The target is a HesB-like protein from Eubacteriales.

Target sequence: MAAFSMSDLAYKEFKLFLLHNNVVADTIRINLAGIGCGGPSFNLVIDEPKNNDEAVKIGNMIFLIDKDLVAEFGGFVLKSAEETGLDSFSLEPLFKGDYGDGCSTCSGCH

Starting minibinder sequence: SLSKIIILEKDKAKIIAFINPAEGGGFNVLIFQFVPEKSLKSEKDRKEFEKLYNKVVKEVEEFIKEALQ

In silico complex, binder last:
Amino acid sequence: MAAFSMSDLAYKEFKLFLLHNNVVADTIRINLAGIGCGGPSFNLVIDEPKNNDEAVKIGNMIFLIDKDLVAEFGGFVLKSAEETGLDSFSLEPLFKGDYGDGCSTCSGCH
Amino acid sequence: SLSKIIILEKDKAKIIAFINPAEGGGFNVLIFQFVPEKSLKSEKDRKEFEKLYNKVVKEVEEFIKEALQ
């Protein structure tokens, strides 16, 4: 089970997206922004490797995720607009919490 | 389907949030932060970026709250 993955199509679209936004860095961190009533939110930020990271190489890029975050969510998949049928990227955790019924999930929602 | 893209930009910092319906309900939210680490060397610049980020998070939460009503 990979900590982070994407299809070849998602990778191609992601690289074009970074180019369009003038991002020259090739090392990207995934971290948790928060957990709300709609589910978890995640950040992608430019960063450098740290001691507790799971590092995943995809093409010429490196994606960094804290090993504790990988354990909590089972890993992550970045999907392209074409894969979702929507107009944007989606980052999906492998462990799907029960967020569809509002604030009824494992943490963070009161 | 309810999806949304939120883009906030100030000076050299840019934040893009993607909000998409999740299978089975809820939302998948992905926030890109486009800022060179070295351009946030001063405390003033870090505070301005934090304000921008907090505004994005607030707009995301407002969209999800309205969409779940």

All structures and binding changes here are computed predictions, not measurements.

## Round 1: Q33->M

Binder Q33 hydrogen-bonds to target N43, rests against V45 and pairs with the backbone of L44. Should the Q33->M variant bind worse than the starting design, our first incumbent?

Prediction: Yes, it should bind worse. M33 still touches all three target residues but loses the hydrogen bond to N43, and binder Y53 stops packing against N43. Nonpolar contact seems a poor substitute for that bond.

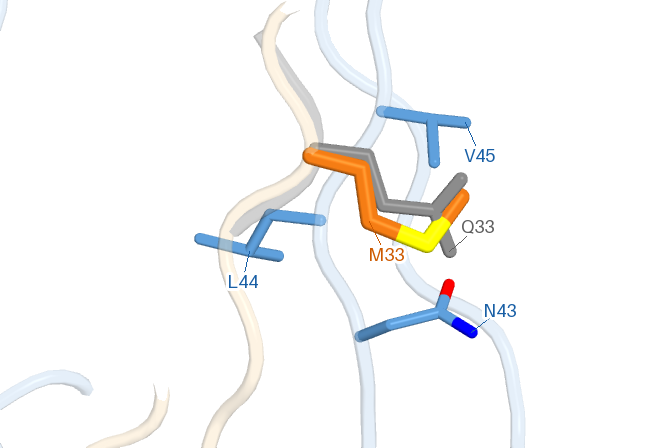
Q33->M near target N43, L44 and V45, with the old side chain gray, the new one orange and target residues blue. Here and below, any dashes link polar atoms that lie close in one sampled model; a bond that most other predictions lack is treated as absent in the text.

## Round 2: I31->W

Binder I31, in the third strand, forms backbone hydrogen bonds with target F42 and L44. What does I31->W do to binding?

Prediction: Modelled binding becomes far weaker. W31 keeps the backbone bonds and reaches target A33 and N43, but binder Y53 loses both its hydrogen bond and its packing with N43. The bulky indole probably displaces the tyrosine.

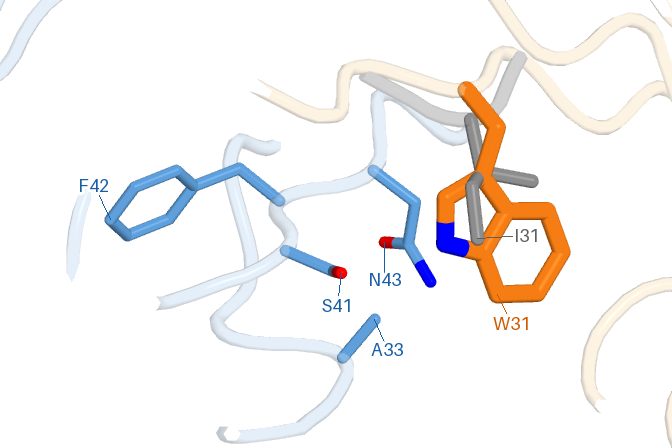
I31->W beside target A33, S41, F42 and N43.

## Round 3: E37->H

Binder E37 lies in a loop, without steady target contact. Is there any binding penalty from E37->H?

Prediction: None is expected, and no bonus either, so the incumbent stays. H37 only grazes target I46, apparently too lightly to matter.

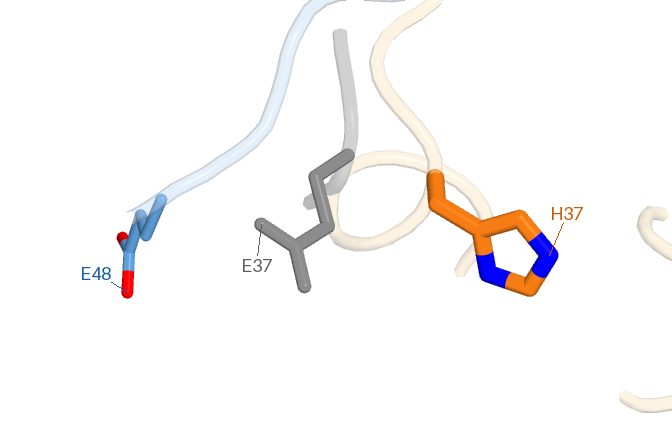
E37->H with target E48.

## Round 4: I31->V

Binder I31 holds target F42 and L44 through its backbone. Should the smaller I31->V variant bind worse than the incumbent?

Prediction: Yes, weaker binding is expected. The backbone bonds survive, V31 touches target N43, and new contacts appear elsewhere, including binder V57 with target I35. Yet binder Y53 again lets go of N43, suggesting that isoleucine's shape helps position it.

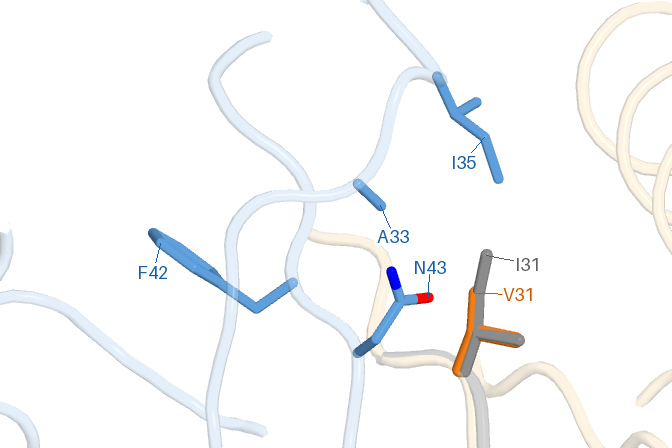
I31->V among target A33, I35, F42 and N43.

## Round 5: S1->Y

S1, at the binder's amino terminus, just brushes target L86. What consequence does S1->Y have for binding?

Prediction: Computed binding weakens. Y1 finds no steady partner on the target, and so small a change in contacts does not explain the loss.

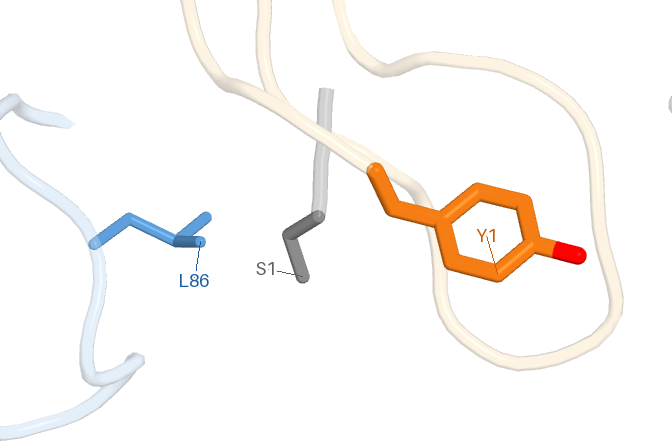
S1->Y with target L86.

## Round 6: N20->L

Binder N20, in the second strand, lies against target L86 and hydrogen-bonds to S88 and the backbone of F89. Does N20->L carry a penalty?

Prediction: Yes, a binding penalty is predicted. L20 touches target T84 and L86, but its side chain cannot form hydrogen bonds. This target loop likely needs a polar partner here.

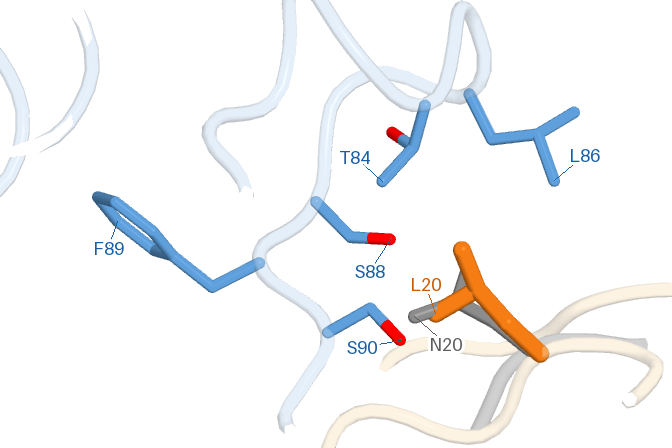
N20->L beside target T84, L86, S88, F89 and S90.

## Round 7: Q33->T

The side chain of binder Q33 hydrogen-bonds to target N43 and touches V45. Should Q33->T, which keeps a polar group, bind worse than the incumbent?

Prediction: Yes, it should bind worse. T33 retains only the backbone pairing with target L44, and binder Y53 no longer packs against target N43. Threonine is probably too short to reach glutamine's partners.

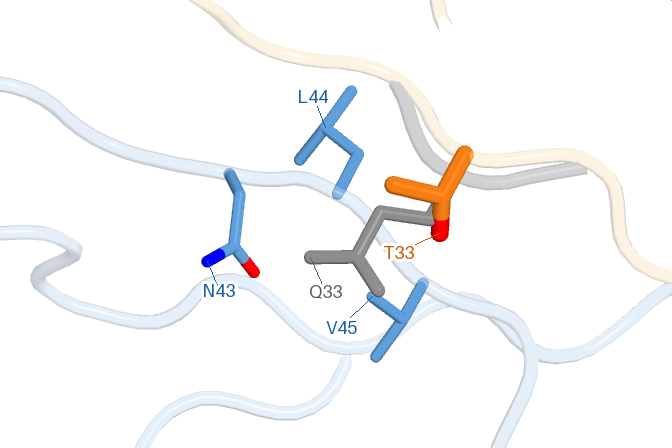
Q33->T with target N43, L44 and V45.

## Round 8: F34->I

Binder F34 ends the third strand, against target F17, N21 and V23. How does F34->I affect binding?

Prediction: Modelled binding becomes stronger, and this variant is the new incumbent. I34 keeps target N21 and V23 but gives up F17, so the contacts alone do not explain the gain. A compact, beta-branched residue may suit the strand better.

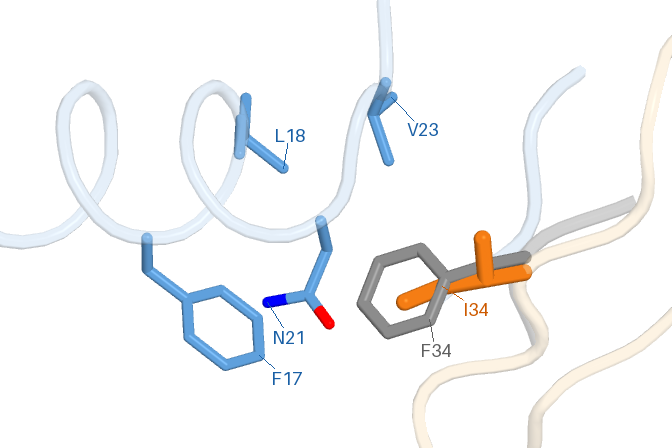
F34->I near target F17, L18, N21 and V23.

## Round 9: F18->M

Binder F18, in the second strand, contacts target F17, S88 and F89. Is there any penalty from F18->M?

Prediction: None; it brings a predicted bonus, and M18 joins I34 in the incumbent. Methionine keeps the same partners. Elsewhere, binder N20 gains a hydrogen bond to target S90, while binder I5 and L30 reach target D87 and F42, respectively. A flexible side chain may let the sheet settle more snugly.

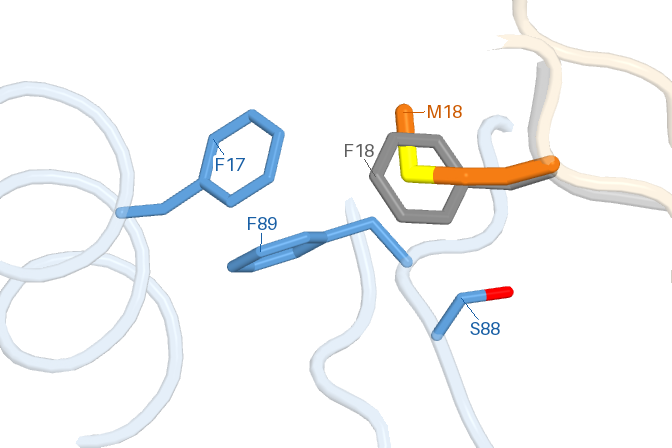
F18->M among target F17, S88 and F89.

## Round 10: V35->P

Binder V35 sits just beyond the third strand and has no steady target contact. Should V35->P bind worse than the incumbent?

Prediction: Yes, it is expected to bind far worse. P35 also stays clear of the target, but other contacts shift: binder M18 loses target F17, binder Q33 loses V45, and binder N28 replaces N20 in bonding to target S90. Proline's constrained backbone may distort the neighbouring strand.

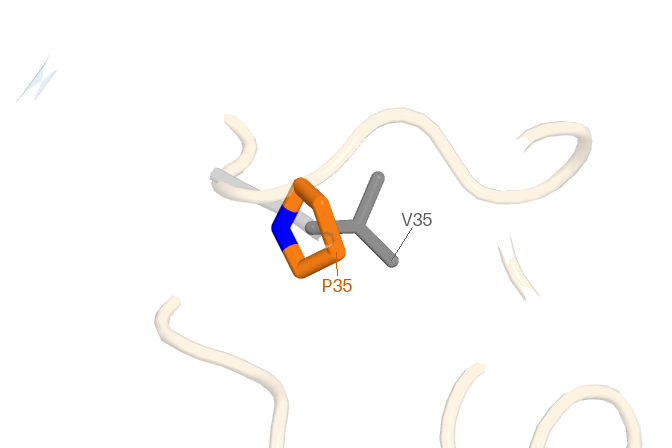
V35->P, with no target residue near enough to draw.

## Round 11: I34->M and Y53->A

Binder I34 touches target N21 and V23, while Y53, on the binder's helix, packs against and hydrogen-bonds to target N43. What do I34->M and Y53->A together do to binding?

Prediction: Computed binding becomes weaker. M34 adds contact with target F17, but A53 no longer reaches the target. Losing the tyrosine's hold on N43 is a plausible cause, though neither replacement is tested alone.

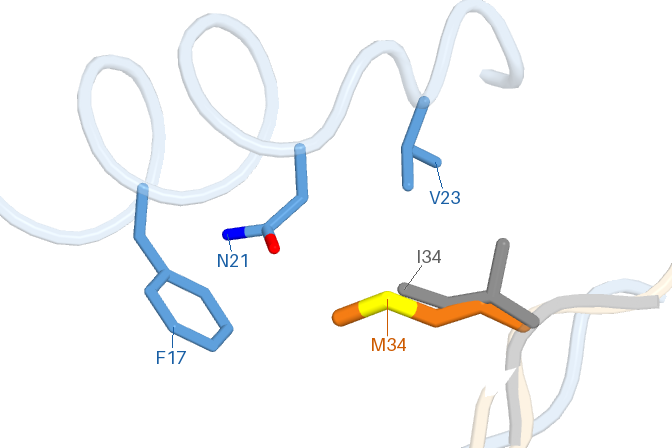
I34->M beside target F17, N21 and V23.

## Round 12: I34->F and P36->K

Binder I34 rests on target N21 and V23, and binder P36 lies in a loop without steady target contact. Is there a penalty for combining I34->F and P36->K?

Prediction: Yes, a large one is predicted. F34 adds target F17 and L18, K36 finds no partner, and binder F32 loses L18. Undoing round 8 probably costs something, and removing proline may loosen the loop, but their shares cannot be separated.

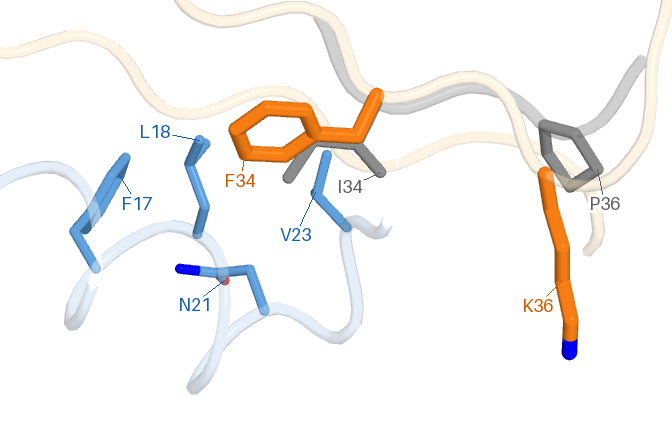
I34->F and P36->K with target F17, L18, N21 and V23.

## Round 13: I31->L

Binder I31 still pairs with the backbone of target F42 and L44. Should I31->L, a change of shape at equal size, bind worse than the incumbent?

Prediction: Yes, it should bind worse. L31 keeps the pairing and touches target N43, while binder Y53 leaves N43 for the backbone of target A33. Larger, smaller and equal-sized replacements all break the link between Y53 and N43, so isoleucine's exact shape appears to matter.

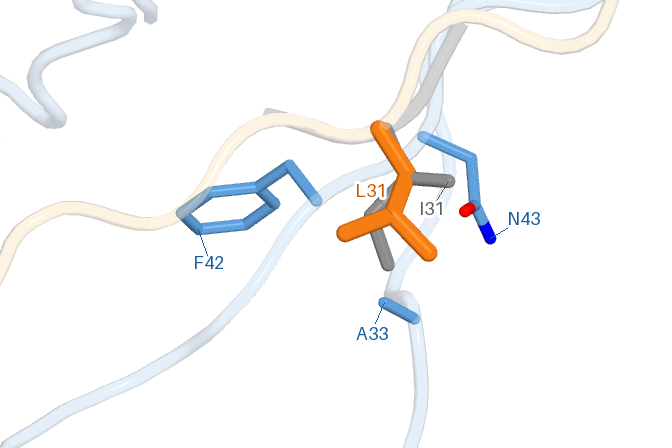
I31->L near target A33, F42 and N43.

## Round 14: K10->N and Q33->H

Binder K10, in the first strand, has no steady target contact, while binder Q33 bonds to target N43 and L44 and touches V45. What follows from making K10->N and Q33->H together?

Prediction: Modelled binding strengthens, and both replacements enter the incumbent. N10 stays off the interface. H33 keeps glutamine's contacts and also packs against target N43. A ring that can both pack and hydrogen-bond may help, although the pair leaves the credit unassigned.

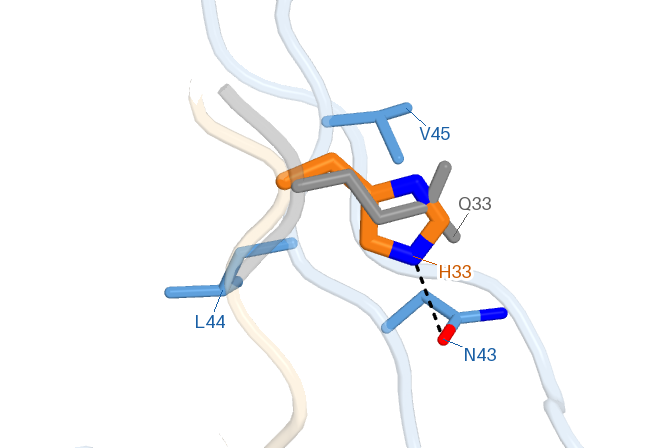
Q33->H beside target N43, L44 and V45.

## Round 15: I16->V

Binder I16, in the second strand, leans on target F17. Does I16->V cost any binding?

Prediction: Neither penalty nor bonus is expected, and the incumbent keeps I16. The shorter valine loses steady contact with target F17, which suggests that this contact contributes little.

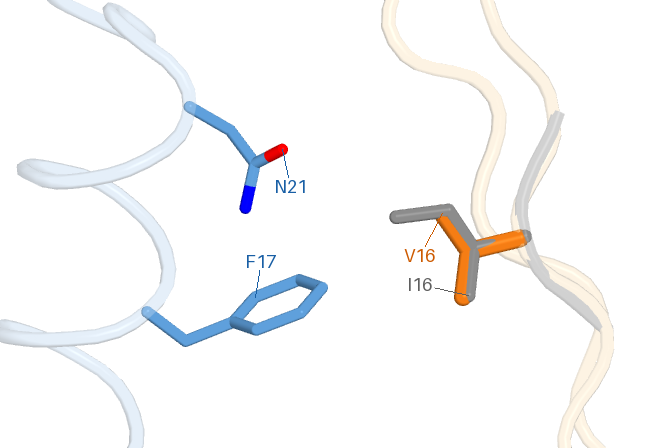
I16->V with target F17 and N21.

## Round 16: H33->Y

Binder H33 hydrogen-bonds to target N43, lies against N43 and V45, and pairs with the L44 backbone. Should H33->Y bind worse than the incumbent?

Prediction: Yes, far weaker binding is predicted. Y33 keeps the packing and backbone pairing but loses the hydrogen bond to target N43, and binder Y53 loses N43 altogether. The larger ring probably puts its hydroxyl out of position and crowds the site.

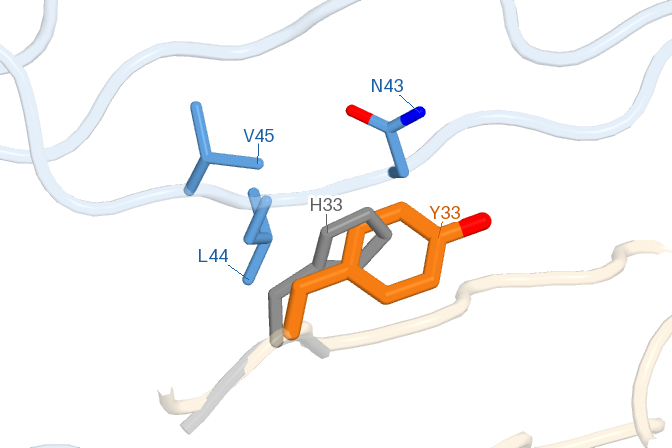
H33->Y near target N43, L44 and V45.

## Round 17: L30->H

Binder L30, in the third strand, nestles against target L44 and L91. What is the effect of L30->H on binding?

Prediction: Computed binding becomes much weaker. H30 keeps both partners, adds target F89 and S90, and hydrogen-bonds to the L91 backbone, while binder N20 loses its bond to S90. Burying a polar ring among hydrophobic residues likely costs more than the new contacts repay.

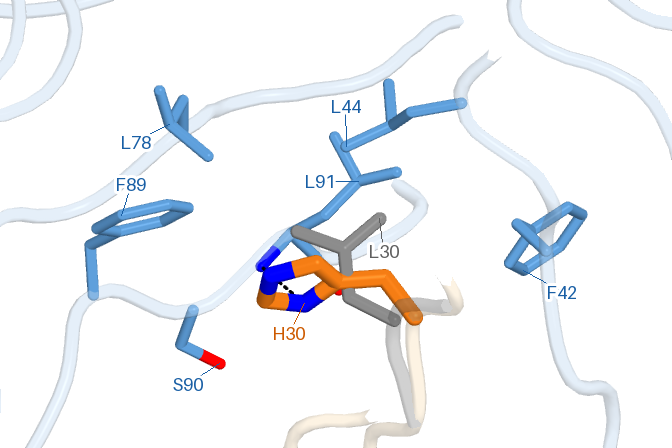
L30->H among target F42, L44, L78, F89, S90 and L91.

## Round 18: V29->L

Binder V29, in the third strand, touches target S41 and pairs with the backbone of F42. Is there any penalty from V29->L?

Prediction: Yes, a penalty is expected. L29 keeps those contacts and adds target P40, so the contacts offer no clear explanation. Valine's stronger preference for strands may matter.

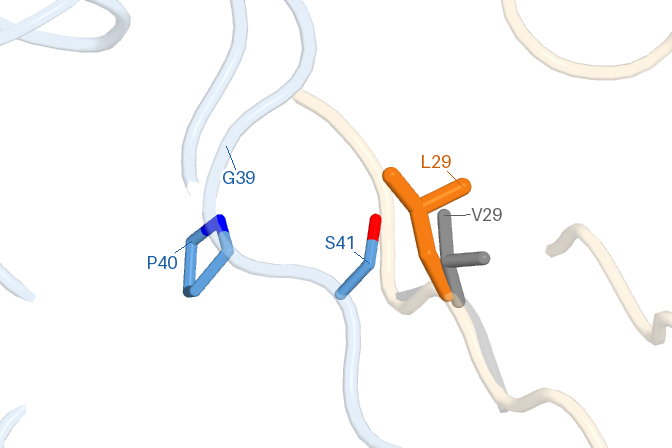
V29->L beside target G39, P40 and S41.

## What the target wants

The best design overall comes from round 14 and carries K10->N, F18->M, Q33->H and F34->I. It is predicted to bind far better than the start, with a confidently modelled interface.

Final sequence: SLSKIIILENDKAKIIAMINPAEGGGFNVLIFHIVPEKSLKSEKDRKEFEKLYNKVVKEVEEFIKEALQ

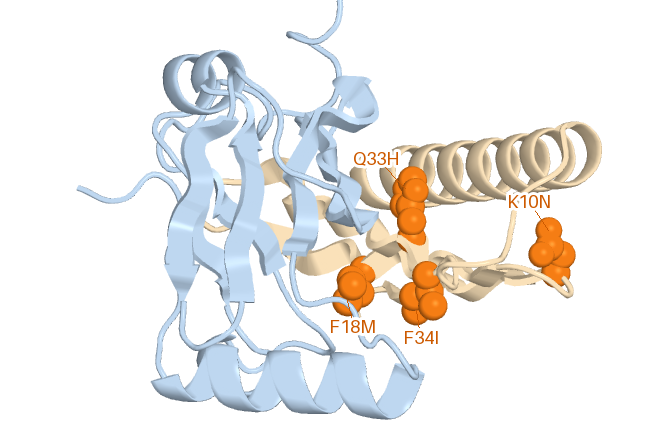
The final complex, with the target pale blue, the binder pale orange and side chains that differ from the start as orange spheres.

The predictions favor a binder strand that pairs with the target's backbone, from binder F27 at target G38 through binder V29, I31 and H33 along target F42 and L44. One face of this strand is hydrophobic: binder L30 meets target L44 and L91, and binder F32, never replaced here, meets target F17, L18, V23, I28 and L44. Beta-branched residues are favored at binder positions 29 (valine) and 34 (isoleucine).

On the other face, the predictions favor hydrogen bonds to target N43 from both binder Y53 and a histidine or glutamine at binder position 33, with isoleucine at 31 apparently supporting the arrangement. Against the target's L86 to F89 loop, they favor flexible methionine at binder position 18 and hydrogen-bonding asparagine at 20.

The predictions argue against disturbing the bonds to target N43, burying histidine at binder position 30, or placing proline at binder position 35. Extra contacts alone are a poor guide, since several replacements touch more of the target yet are predicted to bind less well.